Student: One helix of this target displays an aspartate with a glutamate one turn before it and an arginine one turn after. The target is a stress-response A/B barrel domain-containing protein from unclassified Acidobacteriota, and the binder is a nanobody.

Target: MRSLLRNICVVAVSGVVFTSGWLVGQQRAATQRTVVHAVAWTAKNDATPEGLEDFRRATETLVDTMPGLRRAWVGKLRQPLVVGDLRRDYGLILEFENLPTREAYSSHPNRVPWAAVWEKVRIPGSTNFDVLGE

Starting nanobody: QVQLQESGGGLVQPGGSLRLSCAASGFTFSDYLMYWVRQAPEKGLEWVSTIMPDGSGTYYKESVKGRFTVSRDNAKNTLYLQMNSLKPEDAAQYYCATFIISSSPRYGYYRGQGTQVTVSS

Computed backbone of the complex, before any changes:
């Protein structure tokens, strides 16, 4: 298991930031470093509405247990992503506080039960990429 | 019905120890990963520890490694968290949690009512 927390960034203090220059600096640094992992995937032909809802809920609750994960959601793509014969009709968005937590996610044991729910509704494979925060 | 019930919280001085328990029922406990998560006042939920279904692997948030030990007794359907060298930042409501992947109820994220850990002199 790789080290999970080289996270530096940390705490955003938004409500009173404008009364202190150093508080504004801390807020800005914290918000600059998020990493978005975007995944386009394909639902099985026989995926049920209930199975897809199970995956949606599992994805929302992943925030409770996945270190560094700030937001997570899943939904249909407005228009399928088509590359050659590949057709992706769903998206999964995971926003991590920094690159180390995004990297640790890939092999983190906490993804196991969430991934098991995903496998019940997906065709294997995905098209994915990371967007680095500024 | 799935039930998770935490106990063992209390007030302790910095450097002290507590042992939390989580009694589980309504599902096959030994088939599932179990988690400890916590929530301090005015903060979001924070993952603390994970244990594999058979107890073979344990995982910890970096700030608690070496101080906390998660364990389970599958014969008693009970999850434990031994917390040593407690610090003020460990004060929180502690919950056990799990994801149940079954056909009925289908899928559910379950978390107990929690047990309070307070660390103060």
């Amino acid at each position: 298991m790789r080290s999970l927390l080289r996270n530096i960034c940390v705490v955003a203090v938004s409500g009173v930031v404008f009364t202190s220059g150093w508080l504004v600096g801390q807020q800005r640094a914290a918000t600059q470093r998020t990493v978005v992992h975007a995944v386009a995937w394909t639902a099985k032909n026989d995926a049920t509405p209930e199975g897809l809802e199970d995956f949606r809920r599992a994805t929302e609750t992943l925030v409770d247990t996945m270190p560094g994960l700030r937001r997570a959601w899943v939904g249909k793509l407005r228009q399928p992503l088509v590359v050659g014969d590949l057709r992706r009709d769903y998206g999964l968005i995971l926003e991590f506080e920094n690159l180390p937590t995004r990297e640790a996610y890939s092999s983190h044991p906490n993804r196991v039960p969430w991934a098991a729910v995903w496998e019940k509704v997906r065709i294997p494979g995905s098209t994915n990429f990371d967007v680095l925060g500024e | 019905q799935v039930q998770l019930q935490e106990s063992g919280g209390g007030l302790v001085q910095p450097g002290g120890s507590l042992r939390l328990s989580c009694a589980a029922s309504g599902f096959t406990f030994s088939d599932y990963l179990m988690y400890w998560v916590r929530q301090a006042p005015e903060k979001g939920l924070e993952w603390v520890s994970t244990i594999m279904p058979d107890g073979s692997g344990t995982y910890y948030k970096e700030s608690v490694k070496g101080r906390f030990t998660v364990s389970r007794d599958n014969a008693k359907n009970t999850l434990y968290l031994q917390m040593n060298s407690l610090k003020p930042e460990d004060a929180a409501q502690y919950y056990c949690a799990t994801f149940i992947i079954s056909s009925s109820p289908r899928y559910g994220y379950y978390r107990g009512q929690g047990t309070q850990v307070t660390v103060s002199s």

Tutor: All structures and outcomes here are computed rather than measured, so real binding may differ. Numbering runs sequentially along each chain, with no antibody scheme. Each mutant is compared with the reference, the best design so far.

Student: Does R106K, in the binder's CDR3, lose or gain affinity?

Tutor: It loses predicted affinity. Lysine keeps the positive charge but lacks arginine's flat, hydrogen-bonding guanidinium group. Neither design is placed reliably on the target, so no contact explains the loss.

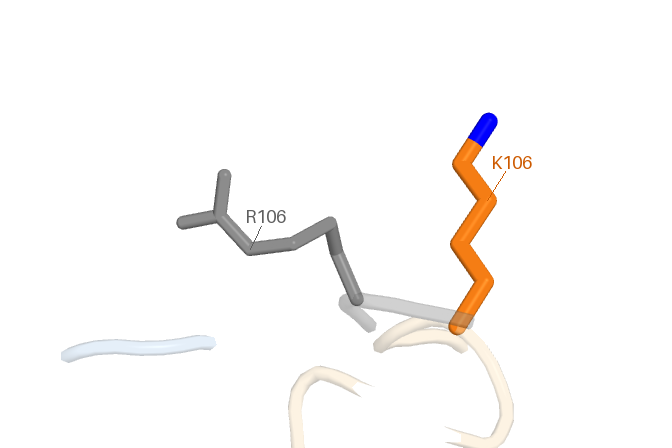
R106K, with the old side chain gray and the new orange; target residues, blue elsewhere, are too distant to draw. Dashes in these pictures mark polar contacts in a single prediction; some don't hold up in repeat predictions, and the text doesn't count them.

Student: Consider Y59M/Y107K. Does it raise, lower or preserve binding?

Tutor: It lowers predicted binding. Aromatic rings in CDR2 and CDR3 give way to flexible chains, one of them charged. The binding geometry remains uncertain, and the two effects cannot be separated.

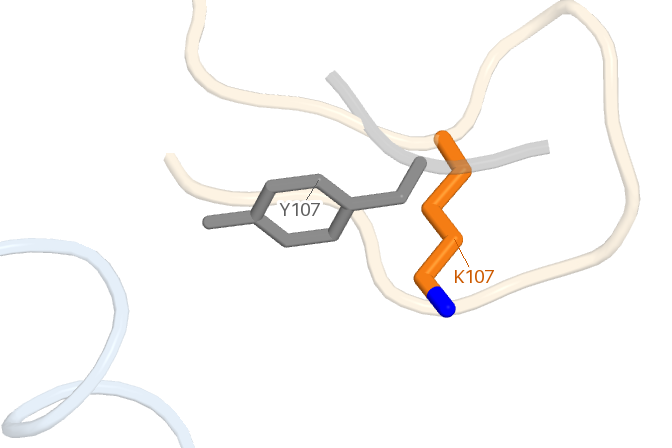
Y107K, with no target residue near enough to draw.

Student: Does Y59V/R106D weaken the interaction?

Tutor: Yes, it is expected to. Binder position 59 shrinks and position 106 reverses its charge, but there is no dependable structure to show which matters.

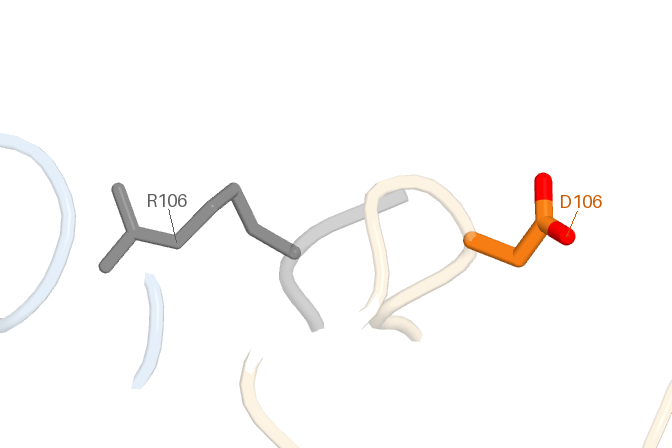
R106D, with no target residue within drawing range.

Student: With Y59D/Y107H, does the binder become less sticky?

Tutor: Yes, less sticky in the prediction. Two tyrosines become an acid and a smaller, more polar ring. Losing aromatic surface might be the cost, though no contacts can be trusted here.

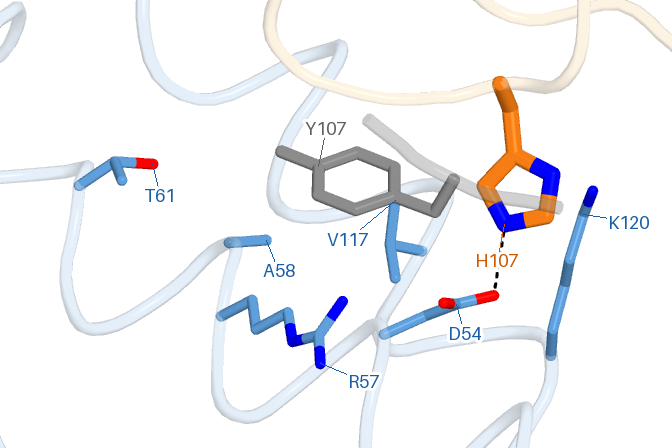
Y107H with target Asp54, Arg57, Ala58, Thr61, Val117 and Lys120.

Student: Does T50A make it a weaker binder?

Tutor: Yes, it is predicted to be weaker. Alanine removes a hydroxyl and a methyl from this CDR2 position. Either could matter, but the docking is too uncertain to tell.

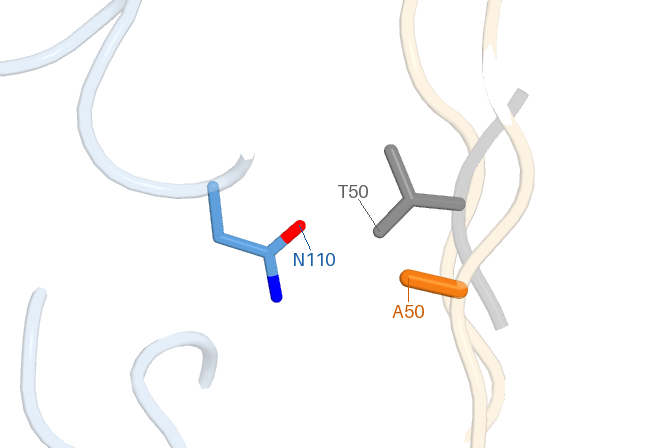
T50A with target Asn110.

Student: Does T50R lose or gain affinity?

Tutor: It loses computed affinity, again without a settled placement. Since a smaller residue and a long, charged one both fall short, threonine's compact shape may suit this position.

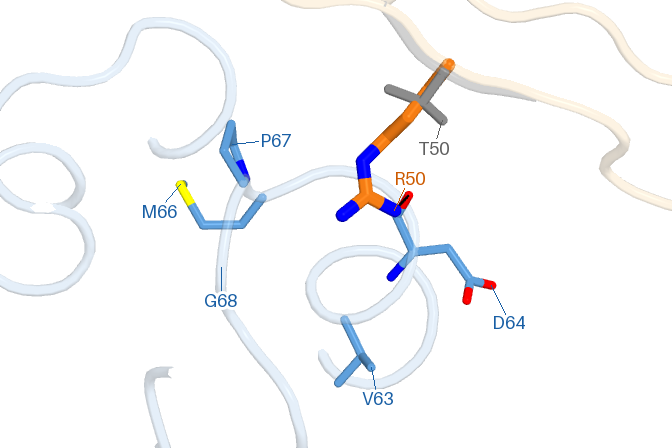
T50R, overlaid near target Val63, Asp64, Met66, Pro67 and Gly68.

Student: Does Y59G/Y107H raise, lower or preserve binding?

Tutor: It lowers modelled binding. Histidine at binder position 107 now accompanies complete removal of the side chain at 59. No reliable interface explains the result, and the starting design remains the reference.

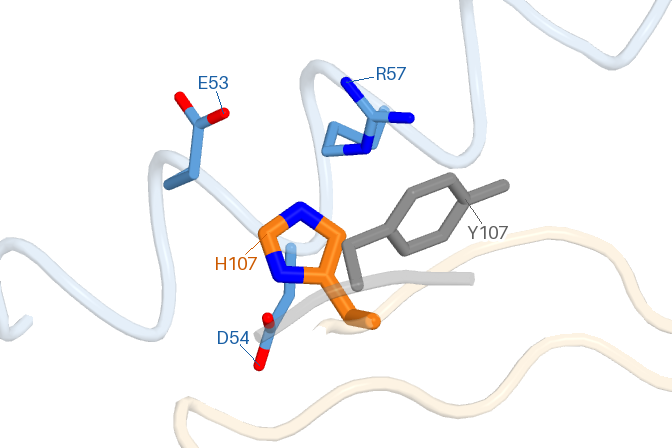
Y107H, overlaid near target Glu53, Asp54 and Arg57.

Student: Does P105G weaken the interaction?

Tutor: No, the predicted interaction tightens greatly, and this mutant becomes the reference. The binder now takes a definite position, with CDR3 against the target's helices, yet its Gly105 makes no consistent contact. Proline restricts the backbone and glycine frees it, so I infer that the loop can now bring neighbouring residues to the surface.

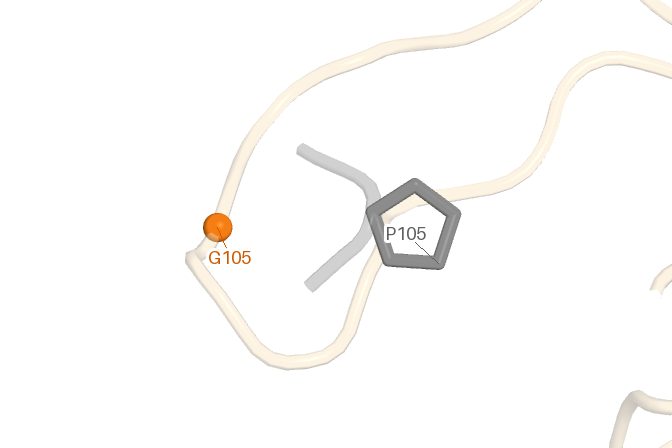
P105G, with no target residue close enough to show.

Student: With F99P/Y107F, does the binder become less sticky?

Tutor: No, it is predicted to be far stickier, and both CDR3 substitutions join the reference. Binder Phe99 rests on target Thr61 and Pro113, while Pro99 keeps only Pro113. Binder Tyr107 lies against target Pro113 and Val117 and hydrogen-bonds to the Pro113 backbone. Phe107, lacking the hydroxyl, leaves Pro113 and nestles among target Asp54, Arg57, Ala58 and Val117, keeping its own backbone hydrogen bond to Asp54.

Binder Tyr109 also loses a hydrogen bond to target Asp64. A better-seated ring, perhaps with a loop stiffened by proline, may outweigh the lost bonds, but neither substitution can be credited alone.

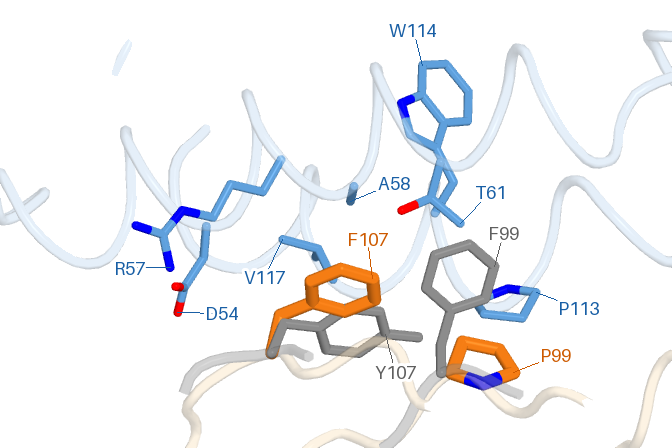
F99P/Y107F with target Asp54, Arg57, Ala58, Thr61, Pro113, Trp114 and Val117.

Student: On this reference, does R106K lose or gain affinity?

Tutor: It loses predicted affinity. Binder Arg106 lies along target Glu50 and Asp54 and forms a salt bridge with Asp54, the aspartate you describe. Lysine gives up those contacts and sits near target Arg57, another positive charge. Arginine's reach and shape seem to matter as well as its charge.

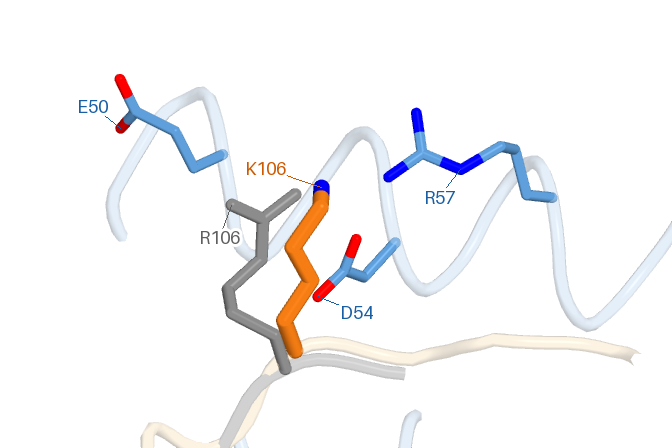
R106K with target Glu50, Asp54 and Arg57.

Student: Consider G105W/R106K. Is binding raised, lowered or preserved?

Tutor: Computed binding is lowered sharply. Binder Gly105 only grazes target Asp54 and Lys120 in the reference, beside the Arg106 salt bridge, and the mutant has no reliable placement. The loss exceeds that of R106K alone, which suggests that bulky tryptophan disturbs the loop's fit.

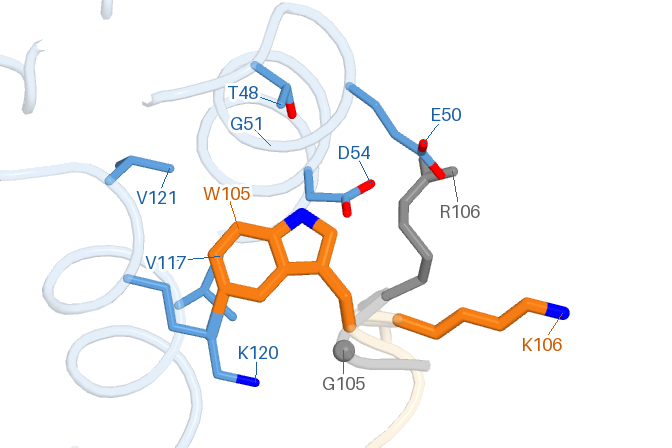
G105W/R106K with target residues including Glu50, Asp54, Val117 and Lys120.

Student: Does T50N weaken the interaction?

Tutor: Yes, it greatly weakens the modelled interaction. Both threonine and asparagine hydrogen-bond to target Asn110, so the contacts do not explain it. A need for threonine's branched shape would fit alanine and arginine too, but that is inference.

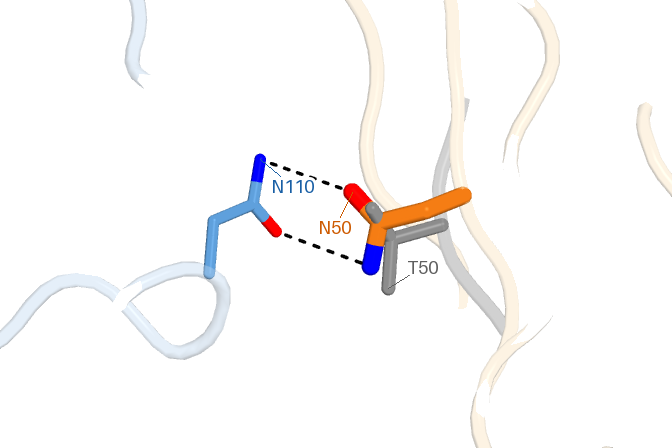
T50N with target Asn110.

Student: With R106V, is the binder less sticky?

Tutor: Yes, it is expected to be much less sticky. Short, uncharged valine cannot replace the salt bridge to target Asp54 and seems a poor partner for Glu50. The binder no longer docks convincingly.

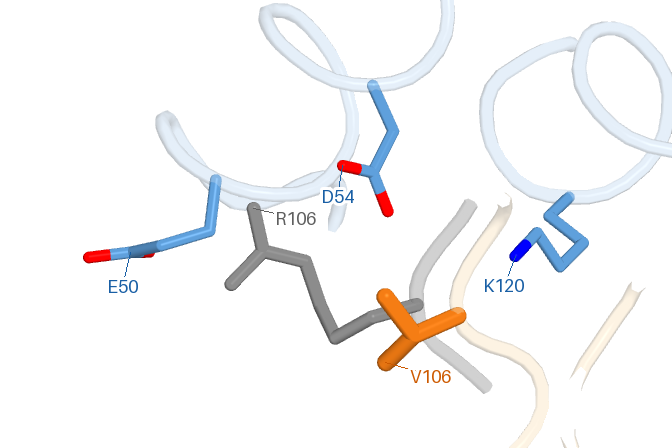
R106V with target Glu50, Asp54 and Lys120.

Student: Does G105K/F107K make a weaker binder?

Tutor: Yes, far weaker by prediction, with no clear binding position. The ring that rests on target Ala58 and Val117 is gone, as is the flexible glycine. The added positive charges might also be repelled by target Arg57 and Lys120, but these causes cannot be separated.

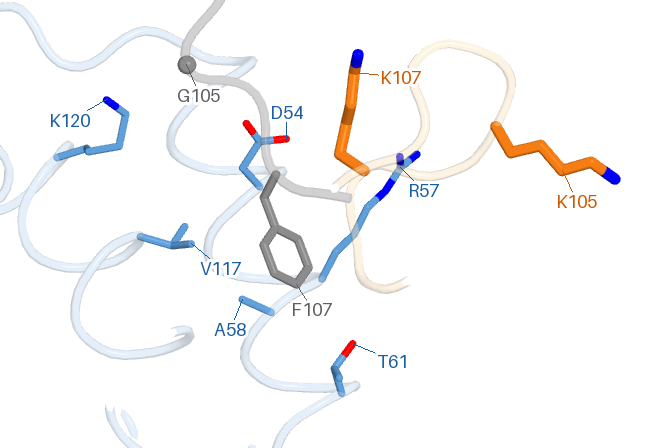
G105K/F107K, overlaid near target Asp54, Arg57, Ala58, Thr61, Val117 and Lys120.

Student: Does G105W/Y109T lose or gain affinity?

Tutor: It loses a great deal of predicted affinity, and its placement becomes uncertain. In the reference, CDR3's Tyr109 leans on target Thr61, which a short threonine may not reach. Tryptophan at binder position 105 is already suspect, so this does not show that Tyr109 is essential.

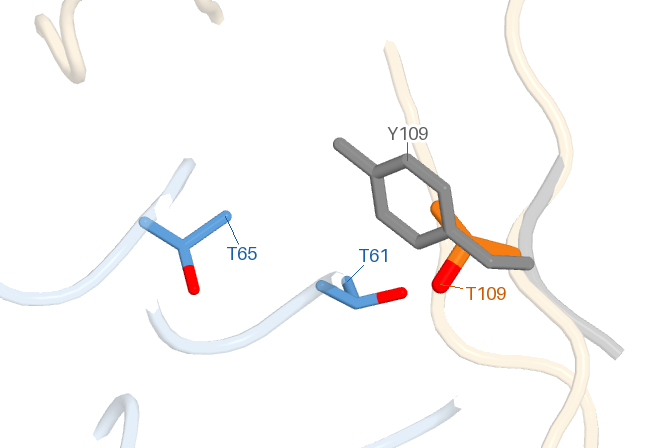
Y109T, overlaid near target Thr61 and Thr65.

Student: Consider Y32N/L33F, in CDR1. Does it raise, lower or preserve binding?

Tutor: It raises predicted binding, and both substitutions enter the reference. Binder Leu33 touches target Pro113, whereas Phe33 covers both Val112 and Pro113. Binder position 32 has no lasting contact before or after. A broader ring on this nonpolar patch is the likelier cause, though no mutant isolates it.

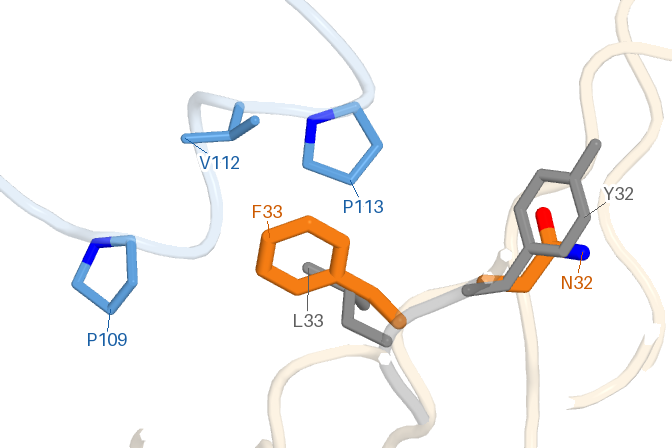
Y32N/L33F with target Pro109, Val112 and Pro113.

Student: Does F33P/R106I weaken the interaction?

Tutor: Yes, severely in the prediction, leaving no trustworthy complex. Proline removes the ring over target Val112 and Pro113 and may distort CDR1, while isoleucine cannot form the salt bridge to target Asp54. Given the result with valine, R106I could account for much of the loss.

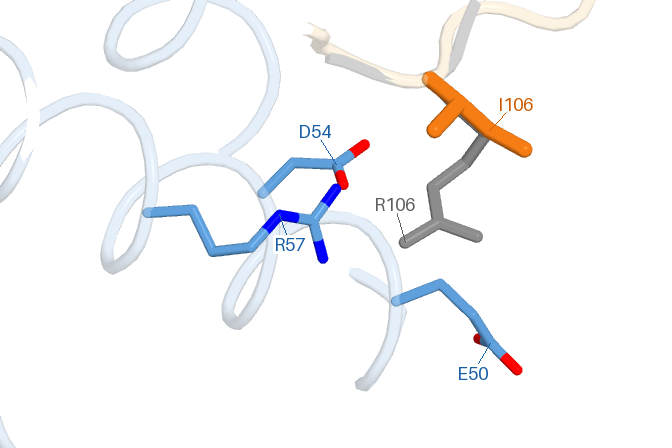
R106I with target Glu50, Asp54 and Arg57.

Student: With F107Q, does the binder become less sticky?

Tutor: Yes, it is modelled as far less sticky and has no settled orientation. Glutamine could in principle keep the backbone hydrogen bond to target Asp54, but it offers no broad nonpolar face to Ala58, Val117 and the stem of Arg57. That points to the ring's packing as important.

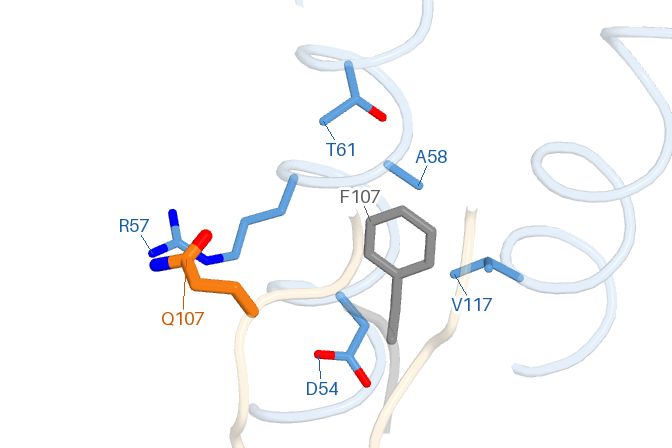
F107Q, overlaid near target Asp54, Arg57, Ala58, Thr61 and Val117.

Student: Which design ranks best overall?

Tutor: The one carrying Y32N/L33F/F99P/P105G/Y107F. It is predicted to bind far better than the start, with a confidently modelled interface.

Its sequence: QVQLQESGGGLVQPGGSLRLSCAASGFTFSDNFMYWVRQAPEKGLEWVSTIMPDGSGTYYKESVKGRFTVSRDNAKNTLYLQMNSLKPEDAAQYYCATPIISSSGRFGYYRGQGTQVTVSS

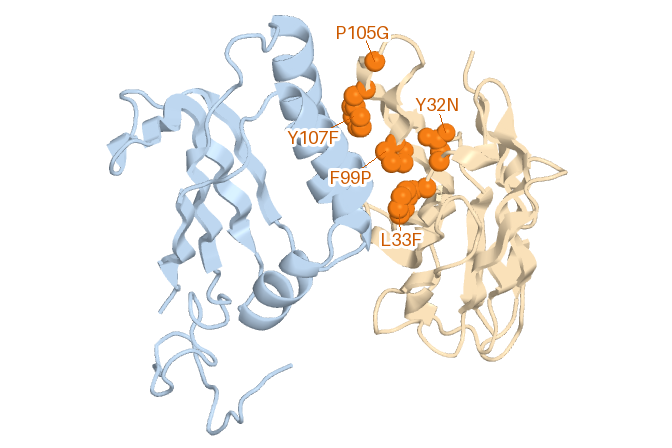
The final complex, with the target pale blue, the binder pale orange and side chains that differ from the start as orange spheres.

Student: What does this target want from a binder?

Tutor: The predictions favor a CDR3 that grips target Asp54 twice, through a salt bridge from Arg106 and a backbone hydrogen bond from Phe107, whose ring lies against target Arg57, Ala58 and Val117. Just before that pair they favor Gly105, apparently for backbone freedom.

They also favor nonpolar cover for the other helix: binder Phe33 on target Val112 and Pro113, binder Pro99 on Pro113, and binder Ile101 on Ala116 and Val117. Binder Thr50 supplies a hydrogen bond to target Asn110.

Mostly aromatic residues complete the interface, though none is tested alone. Binder Tyr35 meets target Thr65 and Asn110, binder Tyr59 meets Pro109, and binder Tyr109 meets Thr61. From the framework, Leu45 touches target Asp64, and Trp47 spans target Thr65, Pro67 and His108.

In the binder, the predictions argue against proline or bulk at 105, glutamine or lysine at 107, and replacing Arg106 or Thr50, even with a residue that keeps the charge or the hydrogen bond.